# Editing a nanobody against the 4'-phosphopantetheinyl transferase psf-1

The target was psf-1 from Lactiplantibacillus, a 4'-phosphopantetheinyl transferase, possibly represented here by a single domain.

Target sequence: MPITQVVFKRQWLQMPVDVSKKMRRVTQRTVSRQLIQQVLSVPLAYHRLGQPYFPSHPRLGVSVSHTHQLVMVAVGPGPLGIDVEQVRPYDVTAIRRAFTSAEWQLLQALSVQDRYRLGWQLWTAKEAVLKLVGCGLTHAPRRVEVLDLERGLACYQTQLYQLTPLELPATHEGFLARPLSVG

Starting nanobody: QVQLQESGGGLVQPGGSLRLSCAASGFTLNDYNMSWVRQAPGEGREWVSGIYKKVDRTDYADSVKGRFTIARDNVKNTLYLLMDSLKSDDTAVYYCAKGKPFGRLTDLSYYDSWGQGTQVTVSS

Modelled complex:
Amino acid sequence: MPITQVVFKRQWLQMPVDVSKKMRRVTQRTVSRQLIQQVLSVPLAYHRLGQPYFPSHPRLGVSVSHTHQLVMVAVGPGPLGIDVEQVRPYDVTAIRRAFTSAEWQLLQALSVQDRYRLGWQLWTAKEAVLKLVGCGLTHAPRRVEVLDLERGLACYQTQLYQLTPLELPATHEGFLARPLSVG
Amino acid sequence: QVQLQESGGGLVQPGGSLRLSCAASGFTLNDYNMSWVRQAPGEGREWVSGIYKKVDRTDYADSVKGRFTIARDNVKNTLYLLMDSLKSDDTAVYYCAKGKPFGRLTDLSYYDSWGQGTQVTVSS
């Protein structure tokens, strides 16, 4: 009954790729609410920037992420954020804003397959931190510094965050972000 | 050009202290994970201590915990290793190493620039 660890729920939508964007968004929102209610069946509300929360349980964090065919939610103690993405080719100019010059140079030195995988790992790690801190508009993801992706460490505005890879098939990358206690 | 120049090594008796310095040029020290790595005669390289970019989070090899302190001075763009309670086993060439944009501090394959090293000799 008490939630003392992070609980994940996910659902594959199995929708045609050509379904309307409106129908996909409605389905994603409906499924995310159902998944959250499976963890804790109490009223759900939303902050001005769209992040869900439980008014009756203000110390619990809630985060939602989805791709075209996957909805994932996390519920747990304290603030948290998740992000999930399908590993896929990307428009270089569209995703470049997420990276520092040094990160971008490292990515460009990799094979194309490794570049897309590492690029989506970094993107989802940075987005998970930004969701946790609640900036729904751009603070640019490049301002999140990934310190150690294998140990799962990131820094934003001098605060440390723990990154945990989400359990996902090889077609996807994703992270959970939680505050890392400084002392 | 990225350059790392170590200094501060020397001969010291057991129980003594040294401070190593690593002056960095061609890059901002605080933008990269940085480490000290040592190599004793006839041995492979051994990671000693590291500090993460942007934050003062540090880590140490078990063999030096409690005796060594890594520090970063962003004004001087210089990395330090404060070594106390030195033992004969600490005798080695000490290298300053610059990390890639991210990585595991203890994984030597993630360092892409190295200094020439400074000799530390602990002998009675």

The site combined a leucine-rich helical patch, including target Leu106, Leu118 and Leu122, with a stretch of charged and nonpolar residues from Glu145 to Leu153. The nanobody's CDR3 lay against the helices, and its CDR2 along the mixed stretch. Numbering is sequential along each chain and follows no antibody scheme.

All structures and binding effects were computed with a model rather than measured. Each variant was compared with the parent sequence, the best design up to that point.

## 1. Positions 52 and 101

Tryptophan in place of Tyr52 in CDR2, with leucine in place of Pro101 in CDR3, gave a large predicted loss. The tyrosine had rested against target Leu147 and Leu153 and hydrogen-bonded to Asp148 and Arg151, while the proline met target Ala102, Glu103 and Leu106. The variant could not be placed reliably. Either larger side chain may have crowded the interface.

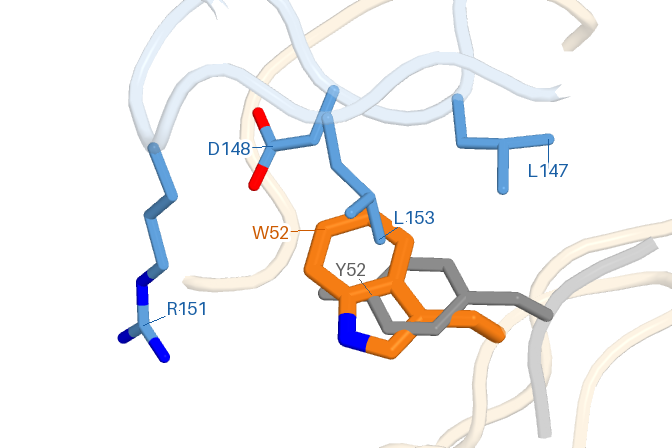
Tryptophan (new, orange) in place of Tyr52 (old, gray), with target Leu147, Asp148, Arg151 and Leu153 in blue. Here and below, any dashes link polar atoms that lie close in one sampled model; the text goes by what most predictions agree on, which may be fewer bonds.

## 2. Positions 57 and 105

Leucine in place of Arg57 in CDR2 and arginine in place of Leu105 in CDR3 were together favored by the calculation. Arg57 had leaned on target Leu153, whereas the leucine only grazed Leu153 and Leu160. Position 105 traded a marginal contact with target Asp148 for a positive charge near target Arg151, normally a repulsive pairing. These contacts did not explain the gain. Both edits entered the parent sequence.

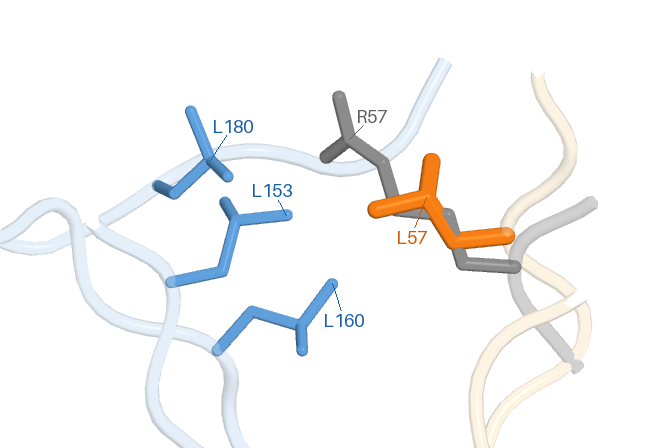
Leucine in place of Arg57, with target Leu153, Leu160 and Leu180.

## 3. Positions 52 and 102

With arginine in place of Tyr52 and methionine in place of Phe102 in CDR3, predicted binding was sharply reduced. The phenylalanine had nestled among target Leu106, Leu118 and Leu122, and the tyrosine had bonded to target Asp148. No dependable complex emerged, perhaps because flexible chains filled these sites less well than flat rings.

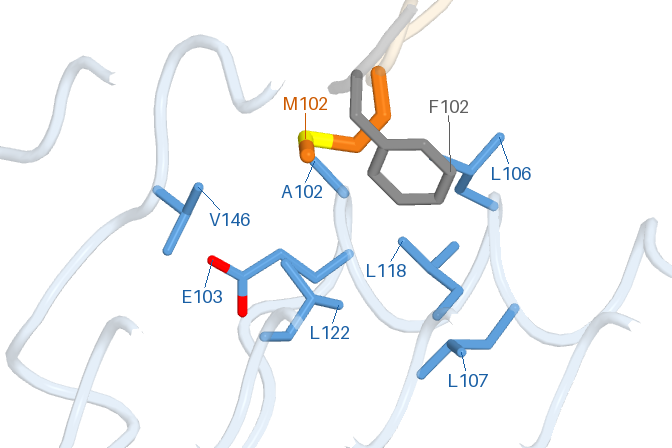
Methionine in place of Phe102, with target residues including Leu106, Leu118 and Leu122.

## 4. Positions 52 and 105

Phenylalanine in place of Tyr52, with glycine in place of Arg105, was predicted to be severely damaging. The binding geometry became uncertain. Phenylalanine kept the ring but lacked the hydroxyl available for bonding to target Asp148. That may have mattered, although glycine could also have loosened CDR3.

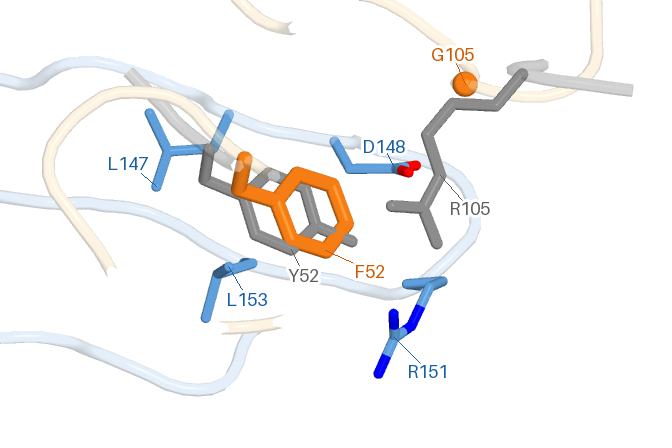
Phenylalanine in place of Tyr52 and glycine in place of Arg105, with target Leu147, Asp148, Arg151 and Leu153.

## 5. Position 104

Asparagine in place of Arg104 in CDR3 left predicted binding essentially unchanged. Both residues lay against target Glu150, suggesting that this contact did not require a positive charge. The parent sequence kept its arginine.

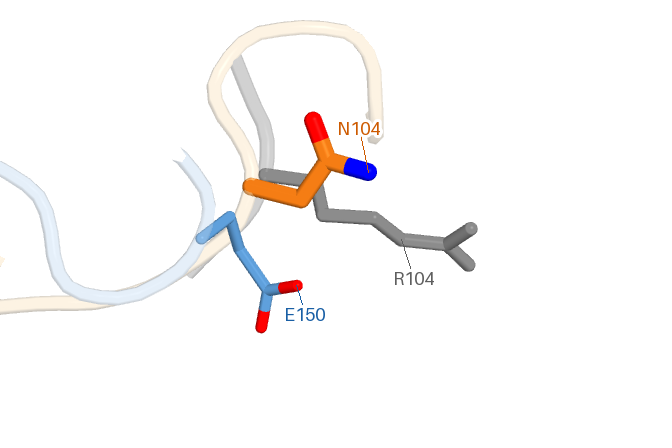
Asparagine in place of Arg104, with target Glu150.

## 6. Positions 53 and 57

Glutamate in place of Lys53 and methionine in place of Leu57, both in CDR2, were strongly disfavored by the calculation. Lys53 had formed a salt bridge with target Glu145 and lain across Leu147, while the nanobody's Leu57 made only glancing contacts. The model found no convincing arrangement. Turning an attractive charge pair into a repulsive one was the likelier cause, though it was not tested alone.

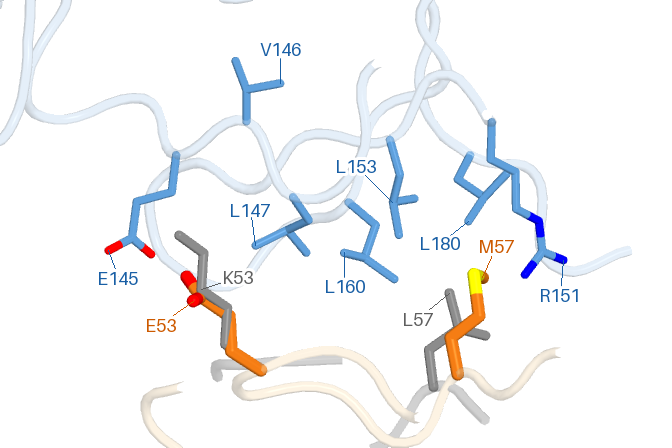
Glutamate in place of Lys53 and methionine in place of Leu57, with target residues including Glu145, Leu147, Leu153 and Leu160.

## 7. Positions 54 and 59

The CDR2 variant with asparagine in place of Lys54 and tryptophan in place of Asp59 was far inferior by the score. Lys54 had merely brushed target Glu145, but Asp59 had held a salt bridge to target Arg151, which a bulky neutral ring cannot make. Losing that bridge plausibly contributed, but the new contacts could not be established.

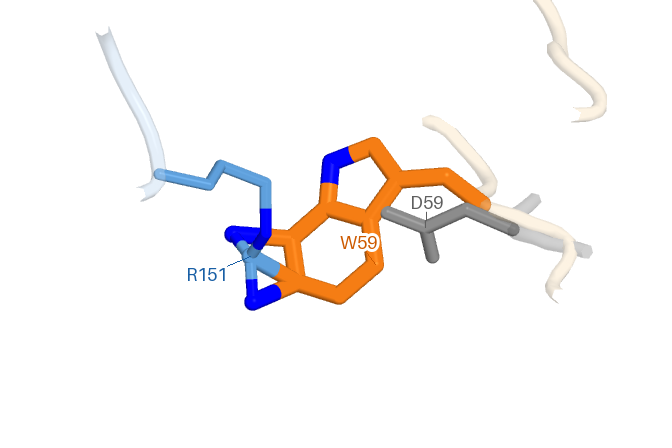
Tryptophan in place of Asp59, with target Arg151.

## 8. Position 52

Aspartate in place of Tyr52 produced a large predicted loss. No trustworthy complex remained, and this time a single edit was responsible. Aspartate probably left target Leu147 and Leu153 poorly covered while bringing a negative charge toward Asp148.

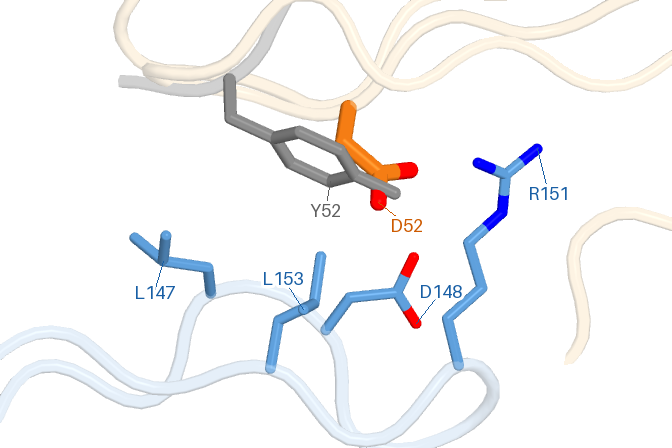
Aspartate in place of Tyr52, with target Leu147, Asp148, Arg151 and Leu153.

## 9. Positions 52 and 105

Proline in place of Tyr52, alongside methionine in place of Arg105, greatly reduced predicted binding. Methionine removed the positive charge near target Arg151, yet the nanobody had no well-defined placement. Proline could supply neither the aromatic surface nor the hydrogen bond to target Asp148, and may have distorted CDR2.

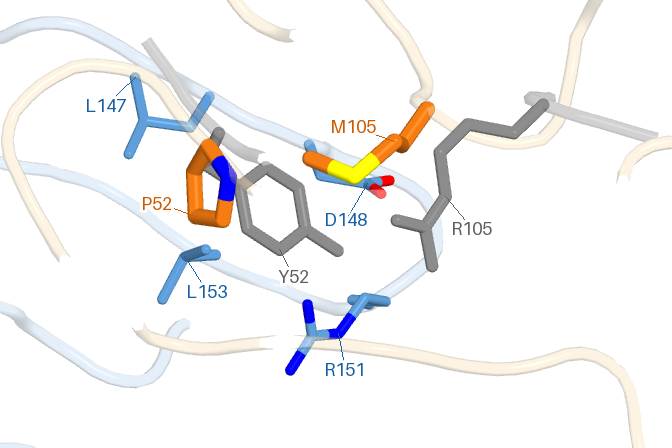
Proline in place of Tyr52 and methionine in place of Arg105, with target Leu147, Asp148, Arg151 and Leu153.

## 10. Positions 102 and 105

Tyrosine in place of Phe102 and histidine in place of Arg105 made a variant that was inferior by the score. The new ring at 102 retained target Leu106 and Leu118 but lost Leu122. Histidine relieved the like-charge pairing with target Arg151 and only skimmed Asp148. A hydroxyl may have been unwelcome among the leucines, but the two effects were not separated.

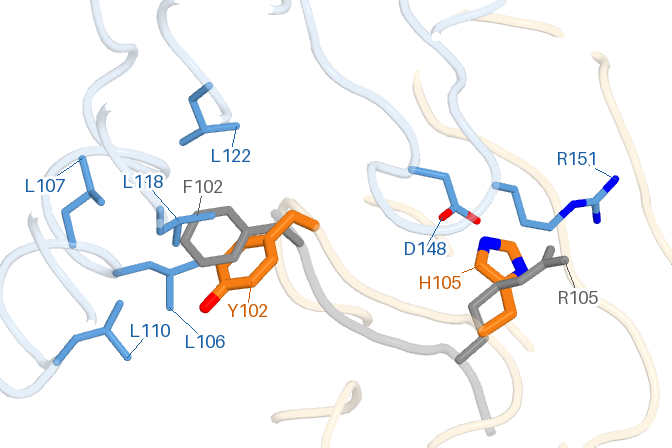
Tyrosine in place of Phe102 and histidine in place of Arg105, with target residues including Leu106, Leu118, Leu122, Asp148 and Arg151.

## 11. Positions 54 and 101

Tyrosine in place of both Lys54 and Pro101 was predicted to be highly damaging. The lysine had scarcely reached target Glu145, whereas the proline sat against target Ala102 and Leu106. No reliable binding mode was found. The helix surface may have needed a compact, rigid residue at 101, although the other edit could have contributed.

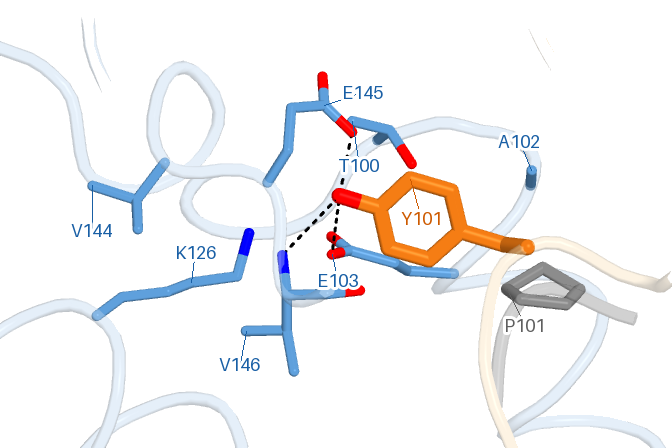
Tyrosine in place of Pro101, with target residues including Thr100, Ala102 and Glu103.

## 12. Position 109

Arginine in place of Ser109 in CDR3 gave a predicted gain. Serine had made no persistent contact, while arginine just reached the oppositely charged target Asp114. Elsewhere, nanobody Tyr52 settled against target Arg151, nanobody Leu57 against target Leu153, and nanobody Gly103 formed a backbone-to-backbone hydrogen bond with target Leu149. The like-charge pairing of nanobody Arg105 with target Arg151 also disappeared. The benefit may therefore have come from a wider adjustment of the loops. Arg109 was carried forward.

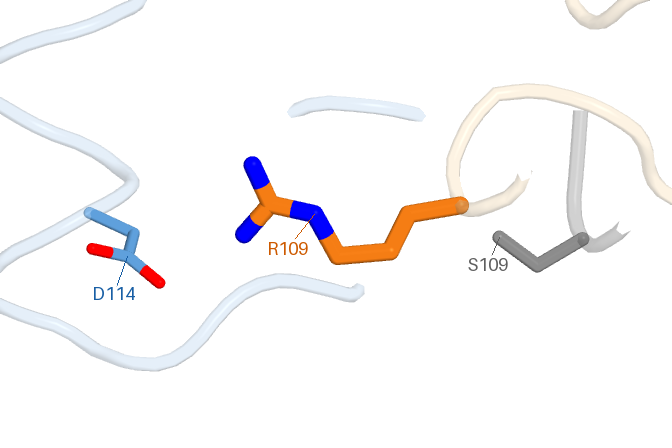
Arginine in place of Ser109, with target Asp114.

## 13. Position 58

Proline in place of Thr58 in CDR2 was predicted to be tolerated, with no clear change. Either residue made only slight contact with target Arg151. Nanobody Asp59 came near the like-charged target Asp148 without an evident net cost. The edit was not retained.

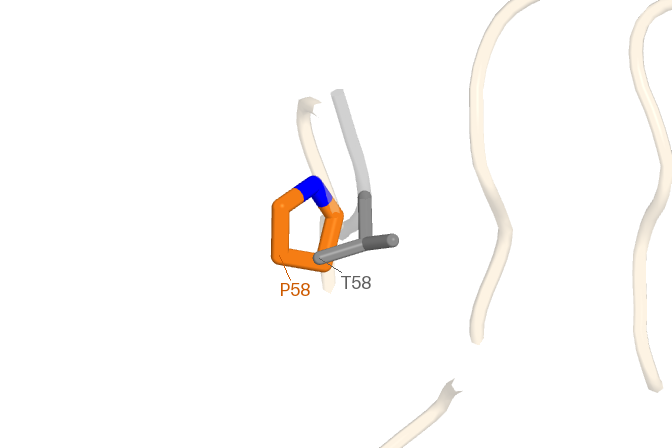
Proline in place of Thr58, with no target residue near enough to be drawn.

## 14. Position 54

With arginine in place of Lys54, predicted binding stayed about the same. A faint contact with target Glu145 became a salt bridge. The cost of desolvating and ordering the side chain may have offset the attraction. The parent sequence was left as it was.

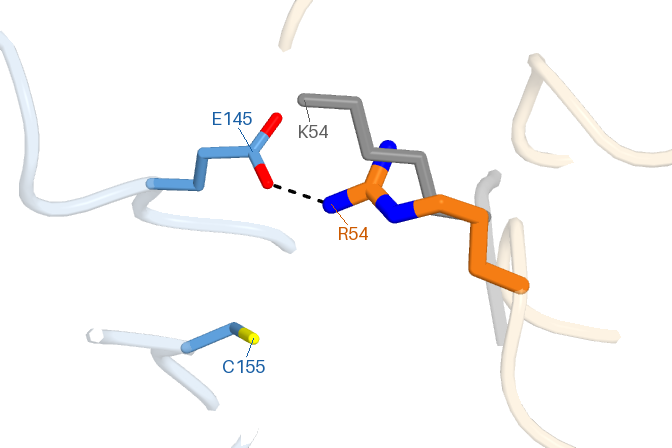
Arginine in place of Lys54, with target Glu145 and Cys155.

## 15. Position 52

Threonine in place of Tyr52 was heavily disfavored by the calculation. Tyrosine had bonded to target Asp148 and pressed against Arg151 and Leu153, whereas the variant could not be positioned with confidence. Threonine also carries a hydroxyl, so the reach and surface of the ring appeared to matter.

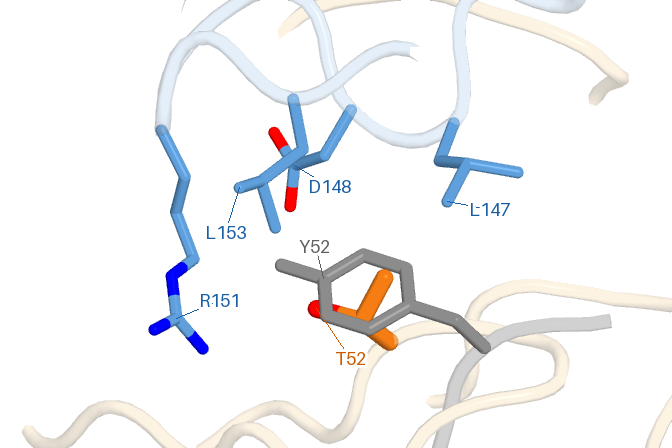
Threonine in place of Tyr52, with target Leu147, Asp148, Arg151 and Leu153.

## 16. Positions 54 and 110

Alanine in place of Lys54, with phenylalanine in place of Tyr110 in CDR3, improved predicted binding. Alanine gave up the marginal contact with target Glu145, and the ring at 110 stayed against target Leu106 and Leu118. Nanobody Phe102 additionally reached target Leu107. Removing a hydroxyl may have suited this nonpolar patch, but neither edit could be credited alone. Both were kept.

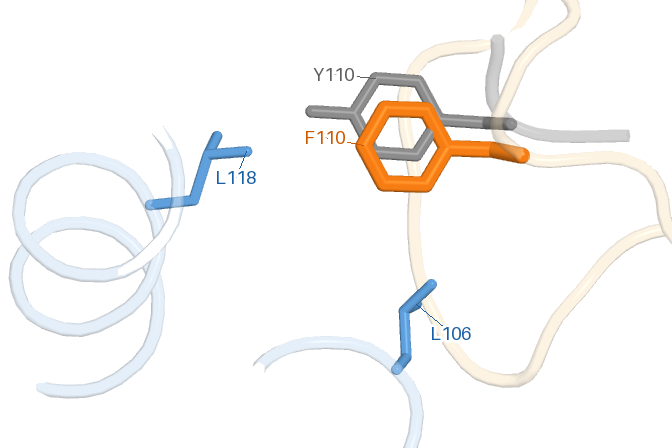
Phenylalanine in place of Tyr110, with target Leu106 and Leu118.

## The resulting design

Variant 16 was the best overall, far superior to the start by the score. It carried Ala54, Leu57, Arg105, Arg109 and Phe110.

Final sequence: QVQLQESGGGLVQPGGSLRLSCAASGFTLNDYNMSWVRQAPGEGREWVSGIYKAVDLTDYADSVKGRFTIARDNVKNTLYLLMDSLKSDDTAVYYCAKGKPFGRRTDLRFYDSWGQGTQVTVSS

In its confidently modelled complex, nanobody Arg109 formed a salt bridge with target Asp114, and the backbone of nanobody Arg105 hydrogen-bonded to target Asp148 and Glu150.

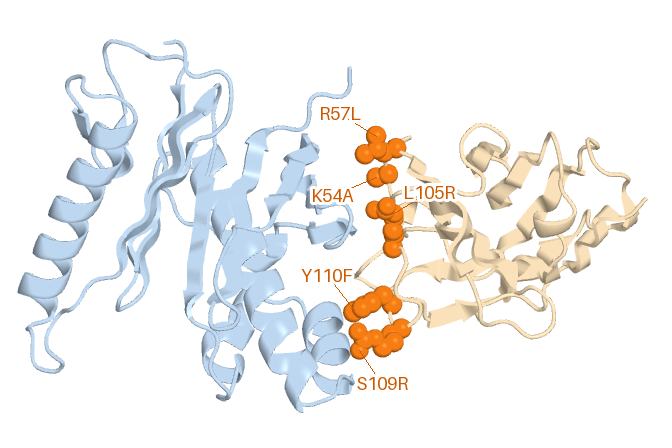
The whole final complex, with the target pale blue, the nanobody pale orange and side chains differing from the start as orange spheres.

## What this target wants from a binder

In CDR2, the predictions favored tyrosine at 52, combining ring packing with a hydrogen bond to target Asp148. Every variant replacing it suffered a large predicted loss, although only aspartate and threonine were tried alone. The favored designs also kept a positive residue at 53 facing target Glu145 and a negative one at 59 facing target Arg151. Position 54 appeared to need no charge.

In CDR3, the predictions favored nonpolar rings at 102 and 110 against the target's leucines, compact proline at 101, and arginine at 109 near target Asp114. Backbone hydrogen bonds tied this loop to target Asp148, Leu149 and Glu150.

The calculations argued most directly against replacing nanobody Tyr52. On the evidence of paired edits only, they also argued against breaking the salt bridges at 53 and 59, enlarging 101, or putting a flexible chain or a hydroxyl at 102.